# Shaping a minibinder against a phage resistance protein

The target is a phage resistance protein from Lacticaseibacillus, or possibly one domain of it: MPRKSRKMPYKKIIAIYCEGESEKAYFKMLKRKYHAANVHVHSPKLVITSVGLSGMSLLKKAFQKVQRLKSNEQAEEVYVVFDRDSLGPSEIADCRRFAMQHNMSIISQMSILKSGS

The starting design is a 93-residue minibinder: MVEFKSKLDLAIYVFNEARKLLKEKGIPEEKYKNVSRPVFNGLMILIIEIYGASGSFDKLPILVSEKEIDILIDIVAYVLEKAGNGEVDEDDQ

Backbone model:
């Protein structure tokens, strides 16, 4: 097989693993409105997968899915999105440690109503 | 340009400003409270799409124009109101 892929145009792929279909659906609504307000936005290719899990279970499943990505699916960065309202400090620390060990970034927040002010 | 301490701080600011807009329009929080969390998570995903994946969502500062911030606030307010009414658009061809 000829080796002609060495100088291919760069295409950044970002994998996002989230809890449910609602996050994905609302992201698409936001994106549609954003594009209507901002023409010609160039962005990476986002591959969003809803998993139906949260916390450590979501992280472990996301890592399994990342390990099974084909060469043309490899993601440059992996994000895992979940709420941490129900997690204690030791659980949050474990999640951060697992993510760090496997080069995944956690995107989470405390309850919006409780804001960390 | 406005400096935020992180993409997370940008998301929090935008979301809270959108809630203020809905309050000014007379839309009570009860109408959209149940969708607030997934809409906020969708906003964080949008911010990743717009500003890229520079590794740290909550640790690296970001500069954003005031016009861009206003656009984000408006679209979040729009989606909160629509989602609160049970309206969800799908991409169809």
């Amino acid at each position: 097989m000829p080796r002609k892929s060495r100088k291919m145009p760069y295409k950044k792929i970002i994998a996002i693993y989230c809890e449910g279909e609602s996050e994905k659906a609302y992201f698409k609504m936001l994106k549609r409105k954003y594009h209507a307000a901002n023409v010609h936005v160039h962005s990476p290719k986002l591959v969003i997968t809803s998993v139906g899990l949260s916390g450590m279970s979501l992280l472990k499943k996301a890592f399994q899915k990342v390990q099974r990505l084909k060469s043309n699916e490899q993601a440059e960065e992996v994000y895992v999105v979940f709420d941490r309202d129900s997690l204690g400090p030791s659980e949050i620390a474990d999640c951060r440690r697992f993510a760090m060990q496997h080069n995944m970034s956690i995107i989470s927040q405390m309850s919006i109503l409780k804001s960390g002010s | 340009m406005v400096e935020f301490k992180s993409k997370l701080d940008l998301a929090i600011y935008v979301f809270n400003e959108a809630r203020k807009l809905l309050k000014e329009k007379g839309i009570p929080e009860e109408k959209y409270k149940n969708v607030s969390r997934p809409v906020f998570n969708g906003l964080m995903i949008l911010i990743i799409e717009i500003y890229g994946a520079s590794g740290s969502f909550d640790k690296l500062p970001i500069l954003v124009s005031e016009k861009e911030i206003d656009i984000l606030i408006d679209i979040v307010a729009y989606v909160l109101e629509k989602a609160g009414n049970g309206e969800v658009d799908e991409d169809d061809q």

The site combines a helical face of the target, including Y26, F27, L30, K31 and Y34, with strand residues such as I14, I16, Y79 and I107. The binder's second helix lies across both, its third follows the helical face, and its first reaches target I112.

Every structure and every verdict on binding here is computed rather than measured. Each variant is compared with the baseline, the best design so far. Mutations always refer to the binder.

## The second helix and its neighbours

Is there any binding benefit from V39N?

Prediction: None, it's a large liability. Binder V39, in the second helix, packs against target Y26. With asparagine there, the complex has no reliable pose, so the new contacts are unknown. A polar amide is probably a poor substitute for a hydrophobic side chain beside this ring.

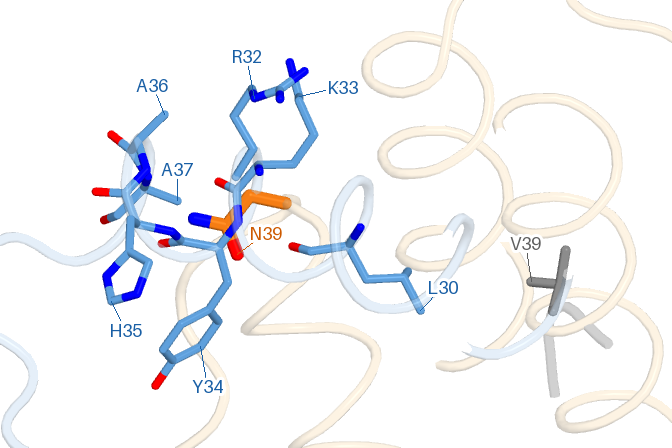
V39N laid onto the earlier design's pose near target L30, K33 and Y34, with the old side chain gray, the new one orange and the target's residues blue. These views use one predicted model apiece and draw its polar contacts as dashes; the discussion ignores those that don't recur across predictions.

Does N16S improve or worsen binding?

Prediction: Neither, it looks neutral. Binder N16, in the first helix, only grazes target I112, and the shorter serine makes no lasting contact. There seems to be little to lose here.

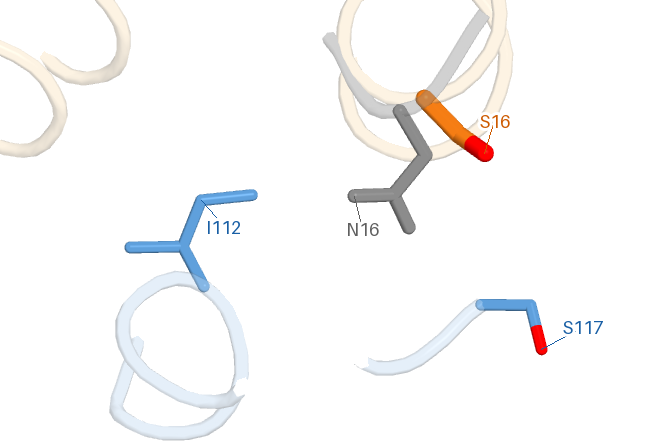
N16S with target I112 and S117.

Is complex formation favoured or disfavoured by F40L?

Prediction: Neither, formation is about the same. Leucine at this second-helix position packs against target Q109 and I112 just as phenylalanine does, and binder R37 picks up target L113. A hydrophobic side chain appears sufficient, with or without a ring.

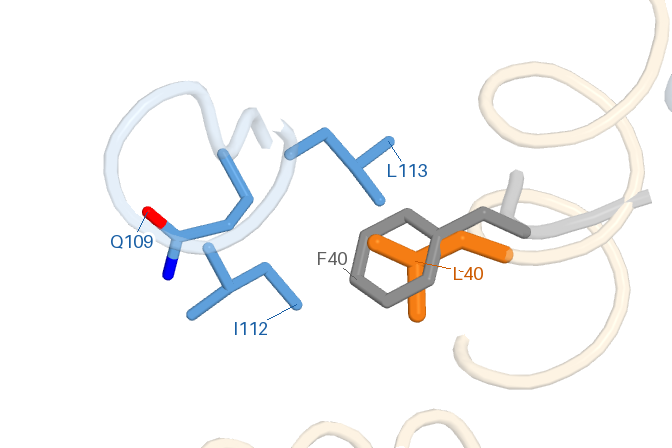
F40L with target Q109, I112 and L113.

## Along the target's helical face

Does the L72I variant outperform the baseline?

Prediction: No, they perform alike. Binder L72, in the third helix, rests on target Y34, which isoleucine hardly reaches. Binder L46 also loses target L30. Other binder side chains surround Y34, which may cushion the change.

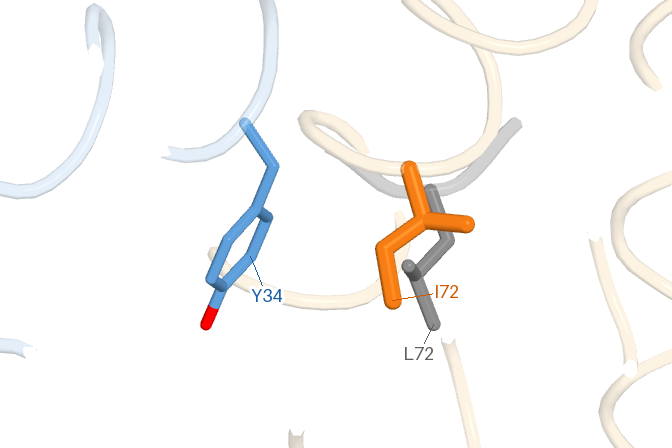
L72I beside target Y34.

Does E49Y/I69V/D92F bring any binding benefit?

Prediction: Yes, a benefit, and this variant becomes the baseline. Binder E49, in the second helix, packs against target F27, K31 and L46 and forms a salt bridge with K31. Tyrosine gives up the salt bridge but keeps the packing, extends it to target H35 and S43, and hydrogen-bonds to H35.

Near the binder's tail, F92 lies against target R32, where aspartate had no stable contact. Position 69, in the third helix, stays off the target with either residue. The tyrosine's reach is a plausible explanation, but the mutations arrive together and none can take sole credit.

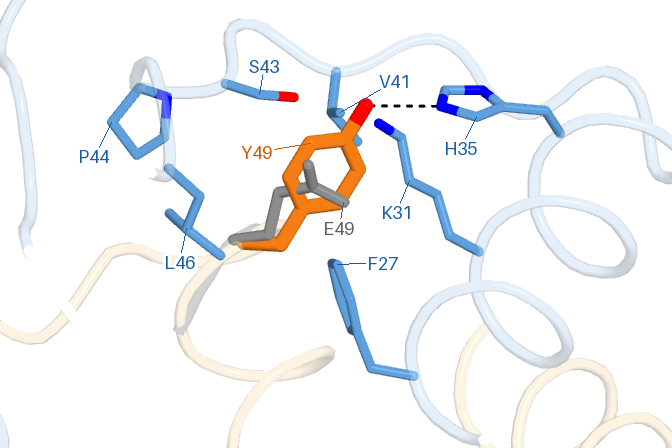
E49Y with target F27, K31, H35, S43 and L46.

Is binding better or worse with A83M?

Prediction: Neither. Binder A83, in the third helix, touches target Y26, and the longer methionine also reaches target M29. There is room for the extra bulk, but no evident reward.

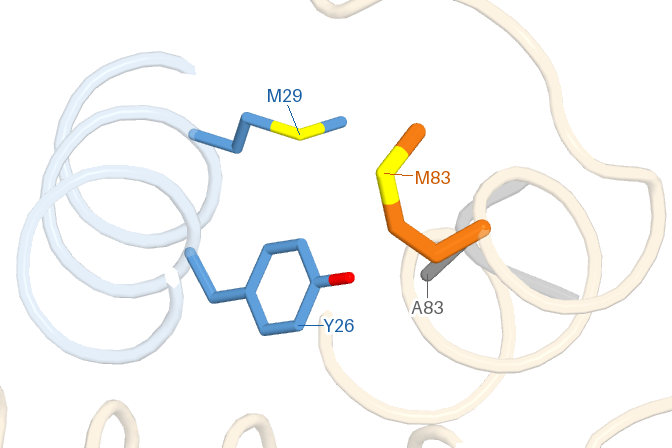
A83M with target Y26 and M29.

Does Y49V favour or disfavour the complex?

Prediction: It disfavours it. Valine keeps target F27 and L46 but loses K31, H35 and S43, along with the hydrogen bond to H35. Binder L46 gains target Y34, which does not compensate. This single mutation shows that tyrosine serves better than valine here, probably because it spans both the hydrophobic patch and the polar residues beyond.

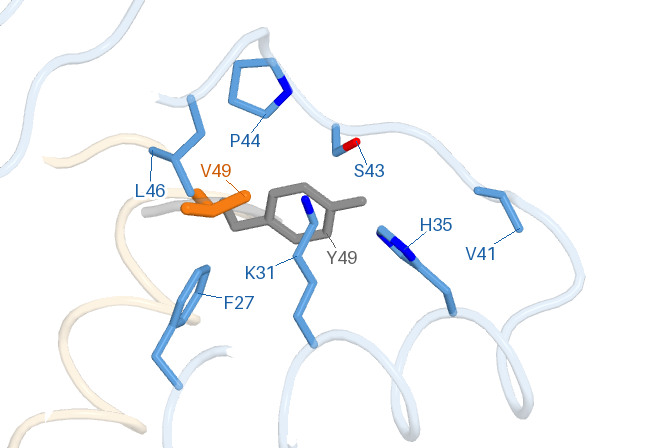
Y49V with target F27, K31, H35, S43 and L46.

Can the L46F variant beat the baseline?

Prediction: No, they come out level. Binder L46, in the second helix, packs against target F27, L30 and K31, and phenylalanine adds Y34. Elsewhere, target Y26 trades binder V35 for V79, and binder V88 meets target M29. The larger ring seems to rearrange the packing without improving it.

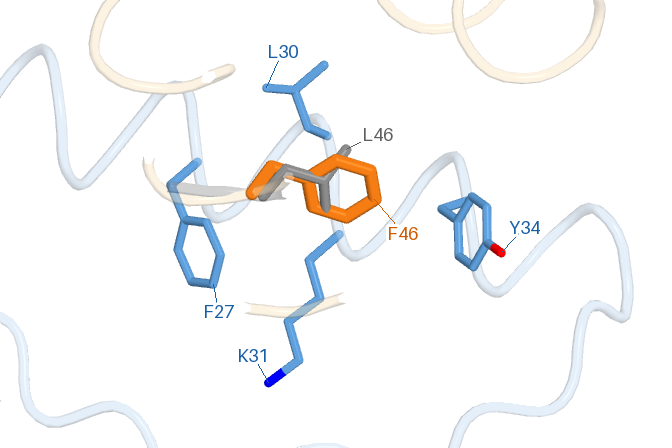
L46F with target F27, L30, K31 and Y34.

Is anything gained from L43I?

Prediction: No benefit, no harm. Either side chain at this second-helix position only brushes target L30. Binder N41 loses its hydrogen bond to target D83, and binder L46 slips off target K31, with no apparent cost.

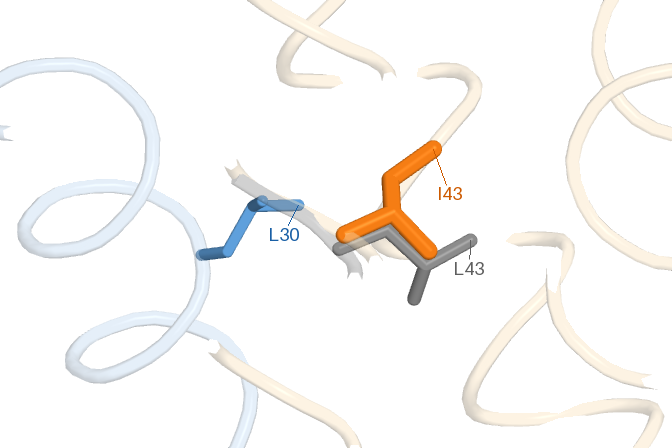
L43I beside target L30.

## Where the strands meet the helical face

Does I48Y/Y49D/I75M improve or worsen binding?

Prediction: It worsens it, by a wide margin. Binder I48, in the second helix, sits among target I14, I16, Y79 and I107. Tyrosine hydrogen-bonds to target E77 and Y79 but leaves I16 and I107, and binder A53 loses target Y79. Aspartate at 49 makes a salt bridge with target K31 while giving up H35 and S43. In the third helix, M75 keeps isoleucine's contacts with target L30, K33 and Y34.

The new polar interactions probably fail to repay the lost packing, although the blame cannot be assigned to one mutation.

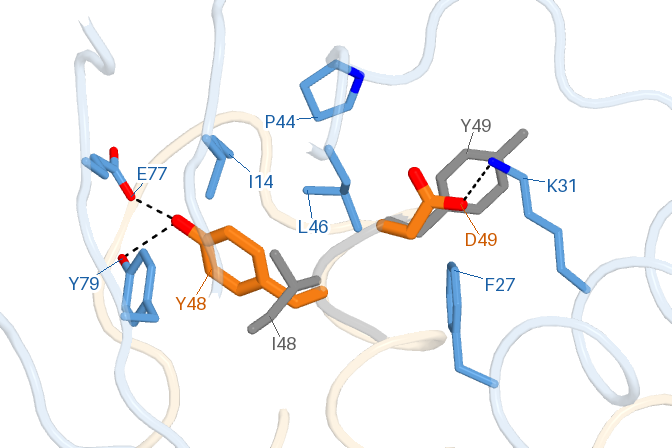
I48Y and Y49D with target I14, F27, K31, L46, E77 and Y79.

Is complex formation favoured or disfavoured by I48M?

Prediction: Disfavoured. Methionine holds on to target I16, Y79 and I107 but loses I14, and a new hydrogen bond from binder N41 to target E23 does not make up the difference. Like tyrosine, it covers only part of the patch, suggesting that isoleucine's compact, branched shape matters as well as its hydrophobicity.

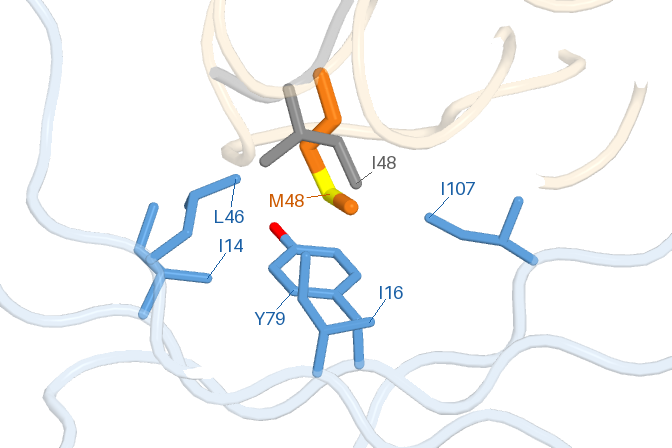
I48M with target I14, I16, Y79 and I107.

## Around target Y34

Does the I71T variant outperform the baseline?

Prediction: No, they perform alike. Binder I71, in the third helix, packs against target Y34 and A37. The smaller, more polar threonine just skims target A37 and N38, while binder V88 gains target M29. The packing at 71 looks dispensable.

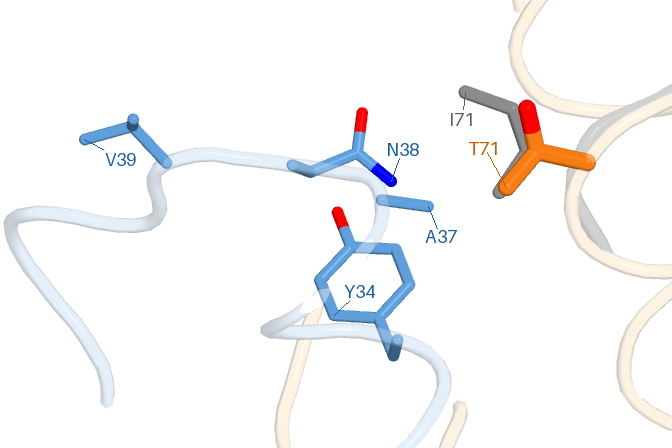
I71T with target Y34, A37 and N38.

Is there any binding benefit from S54D/E68A/I71L?

Prediction: No benefit, but no harm either. Loop position 54 stays at the fringe of target E77 and Y79. In the third helix, alanine removes binder E68's hydrogen bond and packing with target Y34, while L71 keeps isoleucine's contacts with Y34 and A37. That hydrogen bond seems optional, unless the other mutations mask its loss.

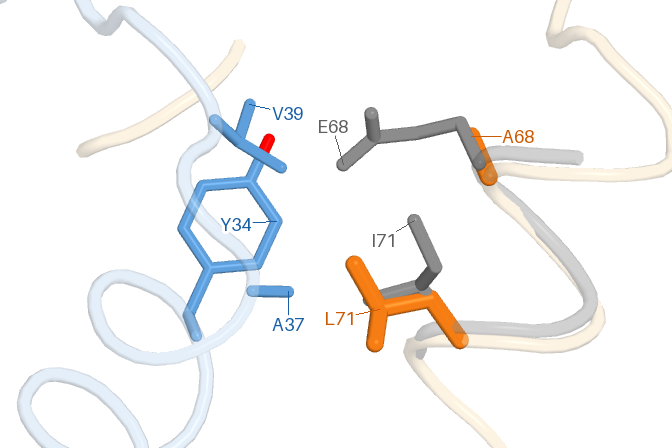
E68A and I71L with target Y34 and A37.

## The rim of the site

Does S36W strengthen or weaken binding?

Prediction: Neither, it looks neutral. Binder S36, in the second helix, lightly touches target I112 and L113, whereas tryptophan lies against target G116. Binder A53 and V79 gain target I14 and Y26 respectively, and binder N41 loses its hydrogen bond to target D83. A large ring at this edge seems to add little overall.

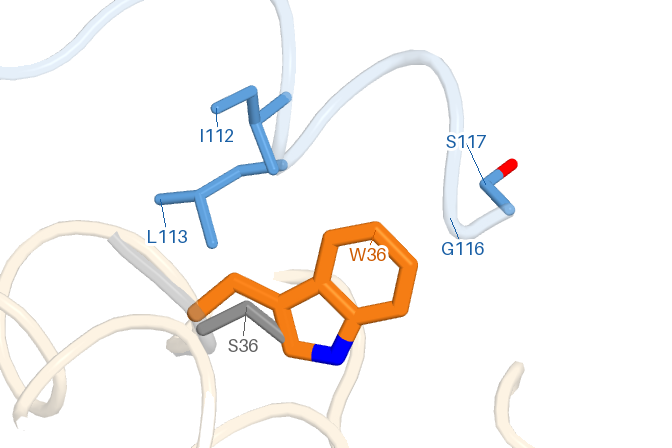
S36W with target I112, L113 and G116.

Does I12P favour or disfavour the complex?

Prediction: Neither. Both residues have only glancing contact with target Q109, though binder I48 loses target I107 in the variant. Proline usually disrupts helices, and the contacts do not explain why the binder's first helix tolerates it.

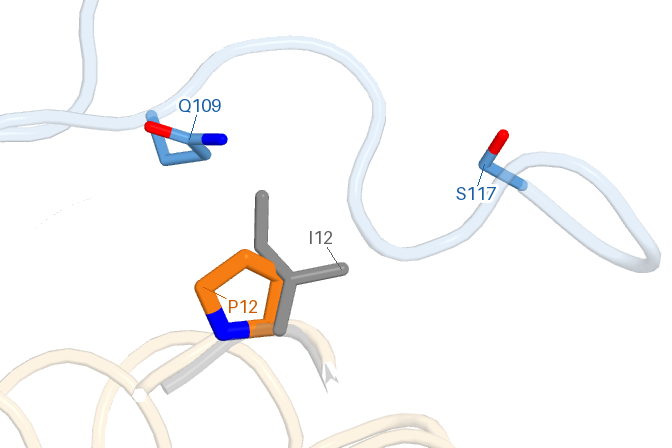
I12P with target Q109 and S117.

Does the G52P variant outperform the baseline?

Prediction: Yes, it outperforms and becomes the baseline. Binder G52, in the loop after the second helix, has no consistent contact with the target. Proline packs against target P44 and makes a backbone hydrogen bond to target K12, while binder A53 loses target Y79. Proline has no backbone NH, so its carbonyl would be the acceptor. Its ring may both add packing and hold a flexible loop in a useful shape.

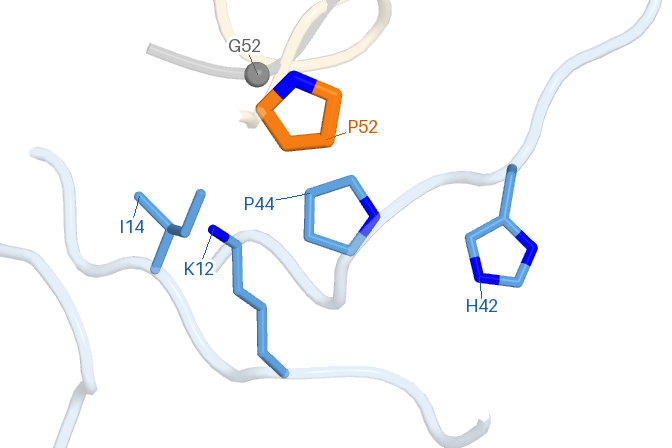
G52P with target K12, I14, H42 and P44.

## What this target wants

The best design carries E49Y/G52P/I69V/D92F. It is predicted to bind far better than the start, with a confidently modelled interface: MVEFKSKLDLAIYVFNEARKLLKEKGIPEEKYKNVSRPVFNGLMILIIYIYPASGSFDKLPILVSEKEVDILIDIVAYVLEKAGNGEVDEDFQ

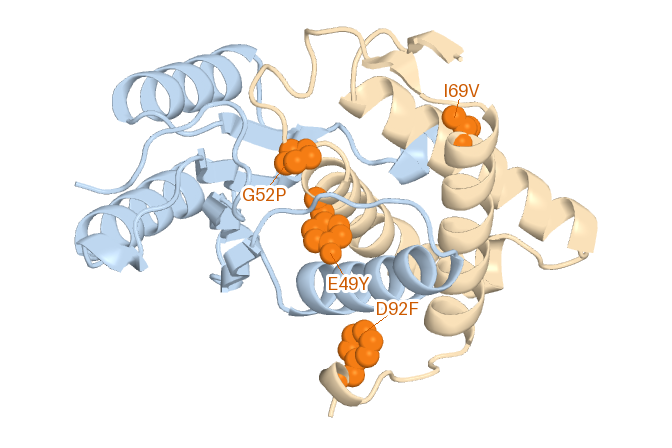
The whole final complex, with the target pale blue, the binder pale orange and the side chains that differ from the start as orange spheres.

The predictions favour an interface built on the binder's second helix and the loop after it. Position 39 suits a hydrophobic residue such as valine against target Y26. Position 48 suits branched isoleucine on the strand patch around target I14, Y79 and I107. Position 49 suits tyrosine, which packs against target F27, K31 and L46 and, in the final model, hydrogen-bonds to H35 and S43. Position 52 suits proline, next to target K12 and P44. V69 and F92 are carried along with no separate evidence of value, and neither has a steady target contact in the final model.

Binder positions 40 and 46 accept either leucine or phenylalanine, and the third helix tolerates several changes around target Y34. Extra bulk at 36 or 83 brings no predicted gain. The predictions argue against putting a polar amide at 39, shortening Y49, or replacing I48, even with another hydrophobic residue such as methionine, and they give no support to trading this central packing for new polar contacts.